The target was the bacterial Stage V sporulation protein S.

Target sequence: MDNEVLKVSGQSSPKLVAGAIASVVRRDGGVSVQAVGAGAVNQAVKAIAIARDYVAPNGIDLVSMPAFFKIDTDDGIKTGIRFFLEPRAPQP

Starting binder sequence: QSYRDIDEELFSEDSEGFAELLADLFQDEDTAKALIRVFVTSETGMRMLAYFMVQDGEGLPDSGLRAFAEAARRNPRFRRLLREAMNQ

The two are predicted to dock like this:
Amino acid sequence: MDNEVLKVSGQSSPKLVAGAIASVVRRDGGVSVQAVGAGAVNQAVKAIAIARDYVAPNGIDLVSMPAFFKIDTDDGIKTGIRFFLEPRAPQP
Amino acid sequence: QSYRDIDEELFSEDSEGFAELLADLFQDEDTAKALIRVFVTSETGMRMLAYFMVQDGEGLPDSGLRAFAEAARRNPRFRRLLREAMNQ
């Protein structure tokens, strides 16, 4: 509930998605990214990698916890990945 | 709670769609590098990669295998998880 979910498609621009990720992370302290299918996941991992560069100057080490999921659609079951993104906790 | 669900998905016979998805992603070198870089930021991501490597690693192109080897070289925790998965 606390995290916004950004849905990524195979047509999404990795750089624009990265900007959105960075903006939400700076604002809310985390974000979820959802991608269904290989094309969308490709754009999502590239976007997350870029977002890590965008927030690094802010002292944020962005961590990604991926989770596989399946959705039941009219065209059958589709496989995707949801990425839970949060700043890494400070080391003691 | 969600951790248990993810682990069960990785090991179930119904996880064939997930293995196929990752195999497709590893066909492109830049995608494989980005995927590995993103996944290894968490233990969950490292476990997913390790089990994928055990199940489908022999079918990967050389660039994908090199990306895995380099990640394991640089990340002792990922290297340990990869060994554990191979010994299952």

Every structure and every change in binding here came from computation, not measurement.

## Round 1: Phe18Asp/Gly45Ala

For this binder, Phe18Asp/Gly45Ala was predicted to hinder binding severely. In the binder's first helix, Phe18 had rested against the target's Phe68, Phe69, Lys70 and Thr79, while Gly45, in the third helix, only grazed the target's Pro66. The variant could not be placed reliably, so we couldn't tell whether the lost ring, the added methyl group or their combination mattered. The starting design remained the incumbent.

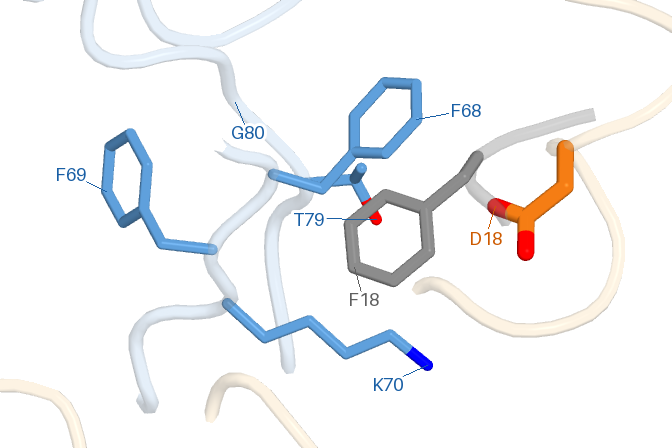
Phe18Asp on the earlier pose near the target's Phe68, Lys70 and Thr79, with the old side chain gray, the new one orange and target residues blue. Here and below, any dashes link polar atoms that lie close in one sampled model; only those that persist from model to model count as bonds in the text.

## Round 2: Ala34Val/Phe39Asp

Here we examined Ala34Val/Phe39Asp. Predicted binding was greatly diminished, and no dependable pose emerged. Both positions lay in the binder's second helix, Ala34 against the target's Val45 and Lys46, and Phe39 against its Pro66, Ile81 and Phe83. Burying a carboxylate among those nonpolar residues would be costly, though valine may also have crowded its neighbors.

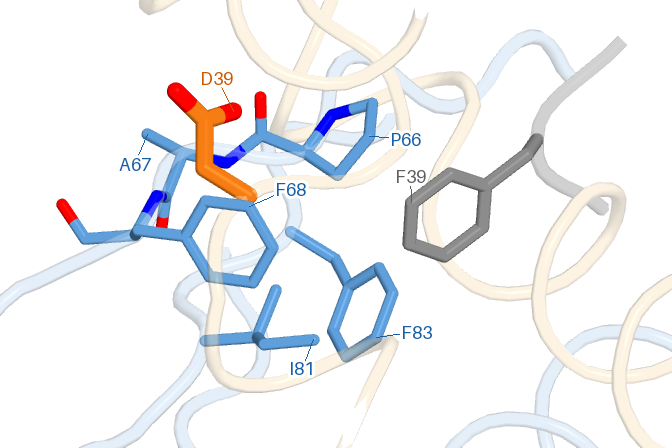
Phe39Asp on the earlier pose, beside the target's Pro66, Ile81 and Phe83.

## Round 3: Leu10Val/Thr41Lys

The Leu10Val/Thr41Lys variant was modelled as a far weaker binder than the incumbent, with its placement uncertain. The binder's Leu10 had touched the target's Phe68. Its Thr41, ending the second helix, had met the target's Val63 and hydrogen-bonded to the Ser64 backbone, while its own backbone bonded to Arg88. A long, positive lysine probably suited that spot poorly, although it wasn't tested alone.

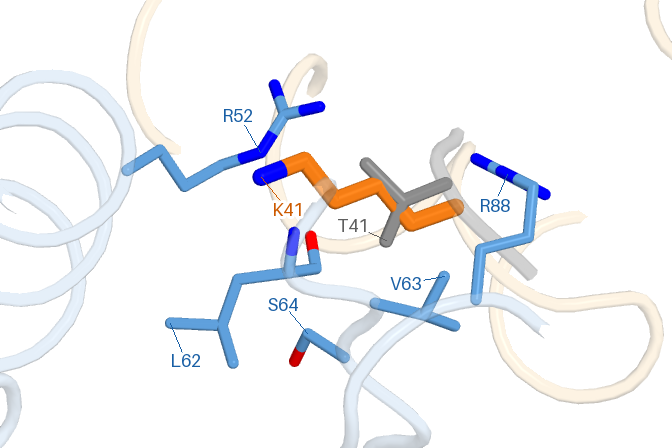
Thr41Lys on the earlier pose, near the target's Val63, Ser64 and Arg88.

## Round 4: Phe18Leu/Phe39Asn

Phe18Leu/Phe39Asn made predicted binding much weaker, leaving no trustworthy pose. Leucine kept binder position 18 hydrophobic, but asparagine put a small polar group where Phe39 had covered the target's Pro66, Ile81 and Phe83. That looked like the harsher change, suggesting that even an uncharged polar residue was unwelcome there.

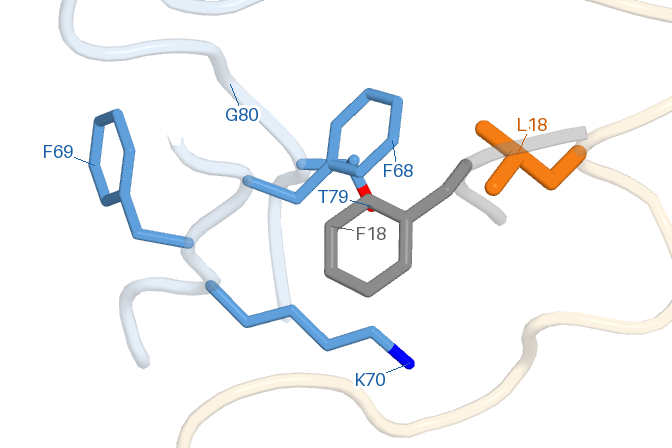
Phe18Leu on the earlier pose, beside the target's Phe68, Lys70 and Thr79.

## Round 5: Asp28Trp/Arg37Glu

The Asp28Trp/Arg37Glu variant was expected to bind about as well as the incumbent. Binder position 28, in a loop, had no lasting target contact before or after. In the second helix, Glu37 formed a salt bridge with the target's Arg52, where Arg37 had lacked a steady partner. The binder's Asp30 also paired with the target's Lys46, and its Asp14 reached Lys70. Perhaps competition from water left these charge pairs worth little. The mutations were not kept.

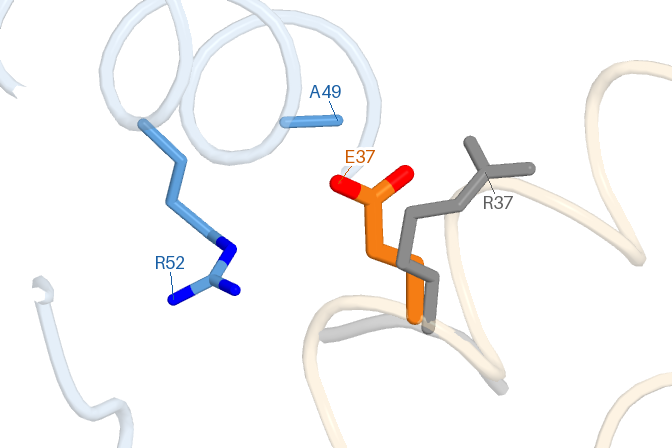
Arg37Glu with the target's Ala49 and Arg52.

## Round 6: Leu35Met/Thr41Ile

For this binder, Leu35Met/Thr41Ile was predicted to hinder binding badly, and the complex had no reliable arrangement. The binder's Leu35 had leaned on the target's Val45, and methionine was a fairly conservative replacement. Isoleucine kept the branching of Thr41 but lacked its hydroxyl, so losing the hydrogen bond to the target's Ser64 backbone was a plausible cause.

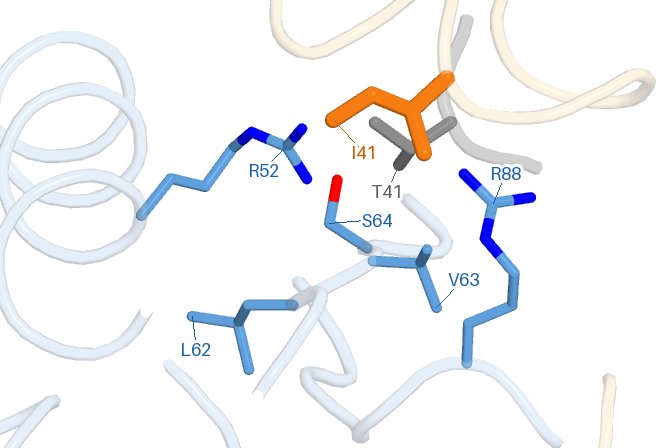
Thr41Ile on the earlier pose, near the target's Val63, Ser64 and Arg88.

## Round 7: Tyr3Asn/Gly64Ala

Here we examined Tyr3Asn/Gly64Ala. Predicted binding was enhanced, and the variant became the incumbent. The binder's Tyr3 had lain against the target's Met65, whereas Asn3 made no persistent contact. Position 64, in the binder's fourth helix, made none as either residue. The contacts therefore didn't explain the gain. Alanine favors helices more than glycine does and may have steadied the fold, but neither mutation was isolated.

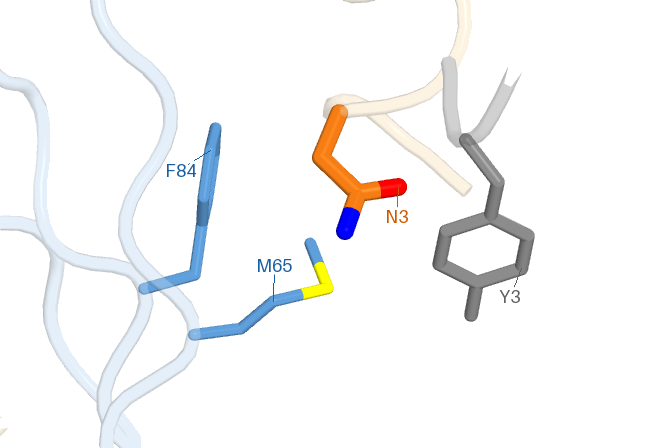
Tyr3Asn, with the old binder laid onto the new pose, near the target's Met65 and Phe84.

## Round 8: Leu21Arg/Phe39Glu

The Leu21Arg/Phe39Glu variant was computed to be a far weaker binder than the incumbent and had no credible pose. The binder's Leu21 had nestled among the target's Gly37, Ala38, Val41, Thr79 and Ile81, and its Phe39 against Pro66, Ile81 and Phe83. Both mutations brought charge into largely nonpolar surroundings, and either might have been enough.

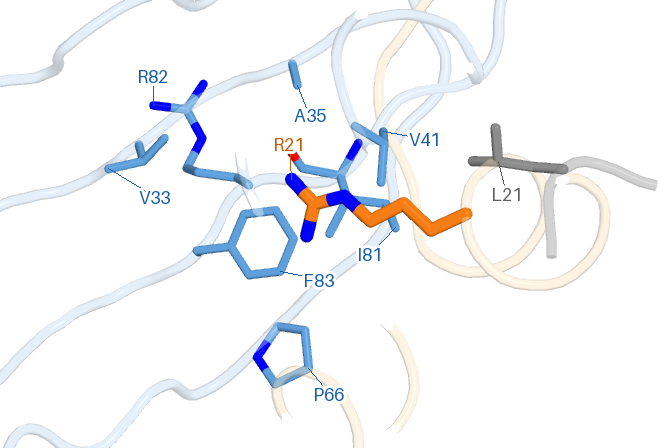
Leu21Arg on the earlier pose, near the target's Val41, Ile81 and Phe83.

## Round 9: Asn3Glu/Phe18Leu

Asn3Glu/Phe18Leu made predicted binding essentially no different, and the incumbent stayed. Binder position 3 remained without a stable contact. In the incumbent, Phe18 now rested only on the target's Phe68, and leucine did the same, although the binder's Met48 lost touch with that ring. So position 18 apparently didn't need an aromatic residue, which cast more suspicion on Phe39Asn in round 4.

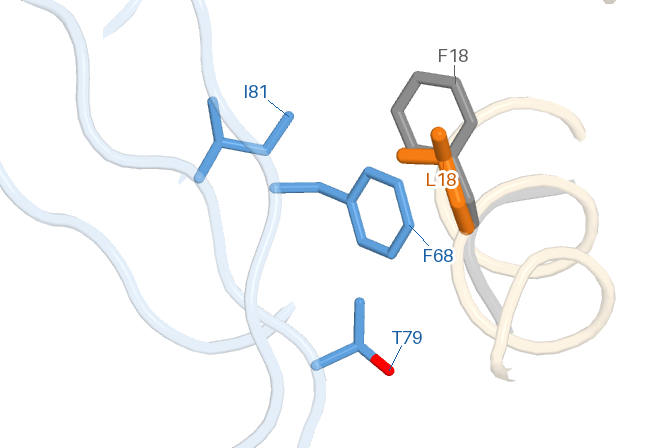
Phe18Leu beside the target's Phe68, Thr79 and Ile81.

## Round 10: Phe18Met/Phe39Trp

The Phe18Met/Phe39Trp variant was expected to bind less avidly than the incumbent. The binder's Met18 preserved the contact with the target's Phe68. Trp39 retained Pro66, Ile81 and Phe83 and also reached Phe68, but the binder's Leu35 came away from the target's Val45. The larger ring may have disturbed the neighboring fit. Still, the decline was milder than in the variants with polar residues at 39.

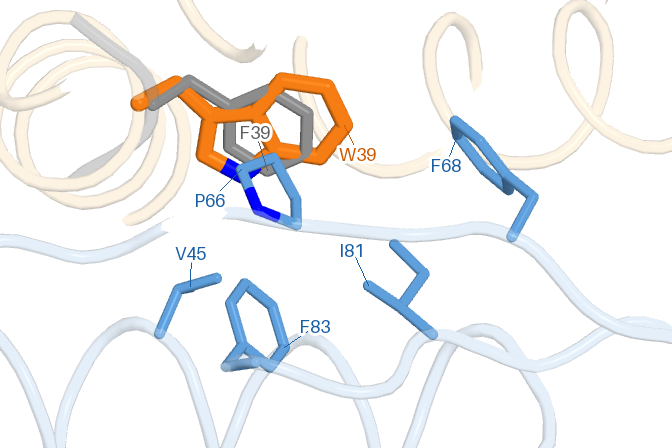
Phe39Trp among the target's Val45, Pro66, Phe68, Ile81 and Phe83.

## Round 11: Val38Lys/Thr44Leu

For this binder, Val38Lys/Thr44Leu was predicted to hinder binding drastically, with no convincing placement. The binder's Val38 had fitted among the target's Val45, Ile48, Ala49 and Phe83, while Thr44, in the third helix, touched the target's Met65. Lysine in that hydrophobic hollow was the likelier problem, though leucine could have contributed.

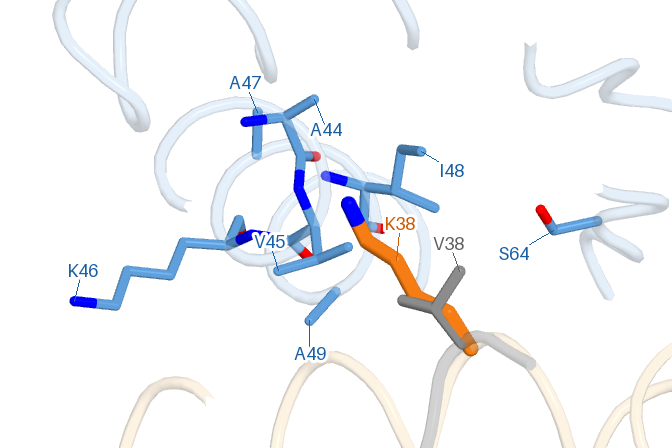
Val38Lys on the earlier pose, near the target's Val45, Ile48 and Ala49.

## Round 12: Asp24Ser/Ala34Asp

Here we examined Asp24Ser/Ala34Asp. Predicted binding was sharply diminished, and the pose was unresolved. The binder's Asp24 had only brushed the target's Ala38, whereas Ala34 sat against its Val45 and Lys46. Despite the nearby lysine, aspartate did not appear to fit. Taken with round 2, this hinted that position 34 had room for little beyond a methyl group.

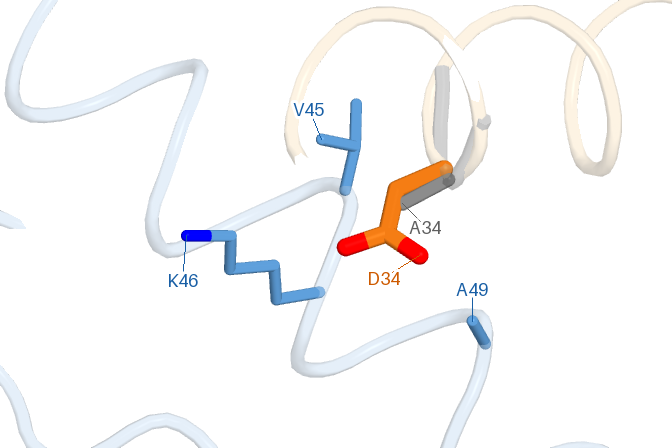
Ala34Asp on the earlier pose, beside the target's Val45, Lys46 and Ala49.

## Round 13: Leu10Ser/Phe18Asp

The Leu10Ser/Phe18Asp variant was modelled as a stronger binder than the incumbent, and replaced it. The binder's Leu10 had been touching the target's Ala67, and serine gave up that contact. Asp18 stayed against the target's Phe68 and added a salt bridge to Lys70, which also gained a hydrogen bond from the backbone of the binder's Asp14. These links may have driven the improvement, though serine's share was unknown.

Phe18Asp had also appeared in round 1, with the opposite outcome. The difference presumably lay in its partner there, Gly45Ala, or in the changes since made at binder positions 3, 10 and 64.

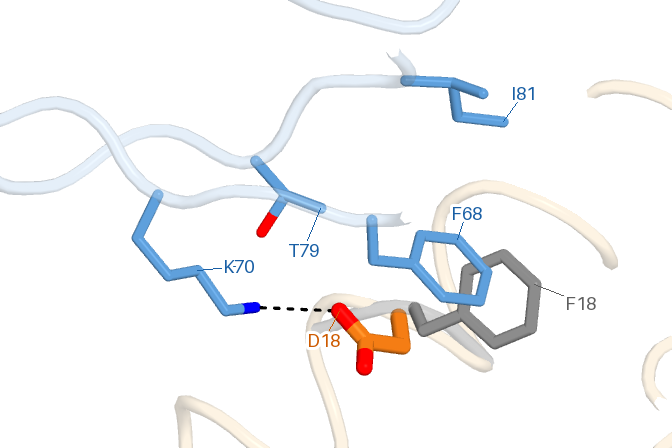
Phe18Asp with the target's Phe68, Lys70, Thr79 and Ile81.

## Round 14: Asp14Tyr/Thr44Val

Asp14Tyr/Thr44Val left predicted binding about the same and was not adopted. The binder's Tyr14 lost the backbone bond to the target's Lys70 and merely skimmed Phe68, while Val44 traded Met65 for a faint contact with Pro66. Neighbors seemed to compensate, since the binder's Ser15 now hydrogen-bonded to Lys70 and its Ser42 met Met65.

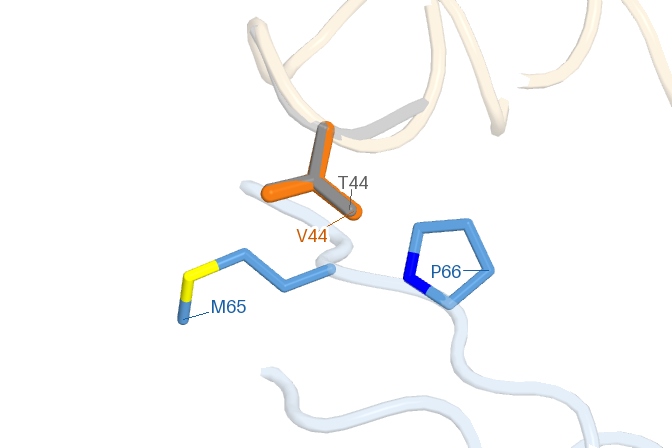
Thr44Val beside the target's Met65 and Pro66.

## Round 15: Gly17Tyr/Leu21Thr

The Gly17Tyr/Leu21Thr variant was expected to bind far less avidly than the incumbent. The binder's Leu21 had filled a site lined by the target's Gly37, Ala38, Val41, Phe68, Thr79 and Ile81, but threonine only grazed Phe68 and Thr79. Position 17 exchanged light contact with the target's Lys70 and Thr79 for light contact with Phe68. The binder shifted, its Asp18 gaining a hydrogen bond to Thr79 and its Asp14 losing the one to Lys70. Threonine probably underfilled the site, and tyrosine's bulk may have added to the displacement.

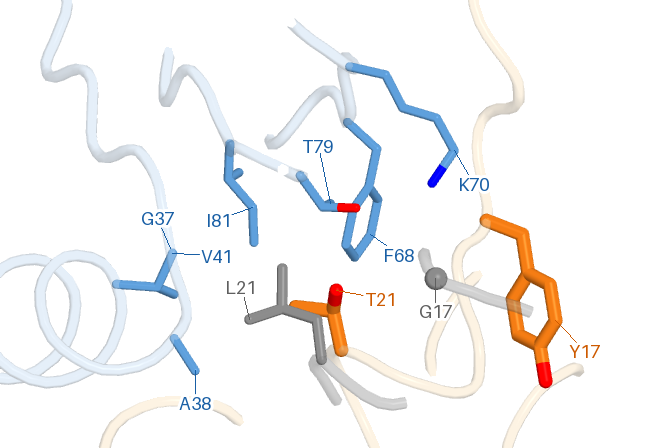
Leu21Thr and Gly17Tyr near the target's Ala38, Val41, Phe68, Lys70, Thr79 and Ile81.

## Round 16: Asp14Glu/Thr41Phe

For this binder, Asp14Glu/Thr41Phe was predicted to hinder binding greatly. The binder's Glu14 kept only a slight contact with the target's Lys70. Phe41 still lay against the target's Arg52 and Val63, but the hydrogen bonds to Ser64 and Arg88 disappeared. The binder's Leu35 and Val38 also parted from the target's Val45 and Ala49, respectively, and new contacts from Phe39 to Ile81 and Ser42 to Met65 didn't compensate. Since position 14 had tolerated tyrosine, losing Thr41 was the likelier cause.

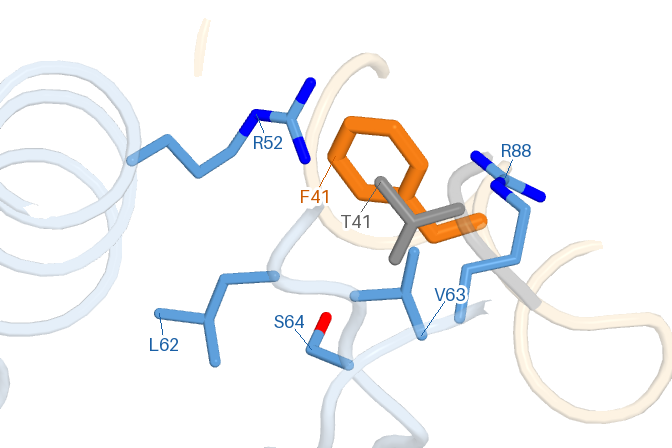
Thr41Phe near the target's Arg52, Val63, Ser64 and Arg88.

## What the predictions favored

The best design came from round 13 and carried Tyr3Asn/Leu10Ser/Phe18Asp/Gly64Ala. It was predicted to bind far better than the starting design, with a confidently modelled interface.

Final binder sequence: QSNRDIDEESFSEDSEGDAELLADLFQDEDTAKALIRVFVTSETGMRMLAYFMVQDGEGLPDSALRAFAEAARRNPRFRRLLREAMNQ

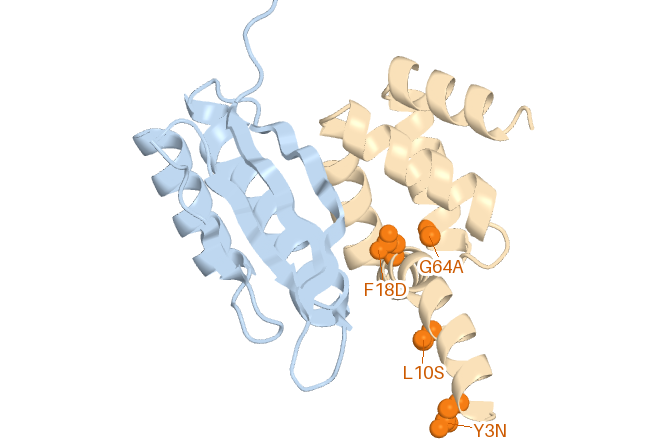
The final complex, with the target pale blue, the binder pale orange and the side chains changed from the start as orange spheres.

Because mutations came in pairs, the preferences at single positions were inferences. The predictions favored a closely fitted hydrophobic center on the binder: Leu21 by the target's Val41 and Ile81, Val38 by Val45 and Ile48, Phe39 by Pro66 and Phe83, and a small Ala34 by Val45 and Lys46. The binder's Leu22, Leu25, Leu35 and Met48 extended that nonpolar surface.

Around it, they favored well-placed polar groups. The binder's Thr41 and Ser42 bonded to the target's Ser64 backbone, its Thr31 to Asn42, and its Asp18 paired with Lys70, in a design that also had Asn3, Ser10 and Ala64. Binder positions 3, 14, 28 and 37 seemed more forgiving.

The changes to avoid were charged or polar residues at binder positions 21, 38 and 39, extra bulk at 34 or 39, and larger side chains at 41 that gave up threonine's hydroxyl.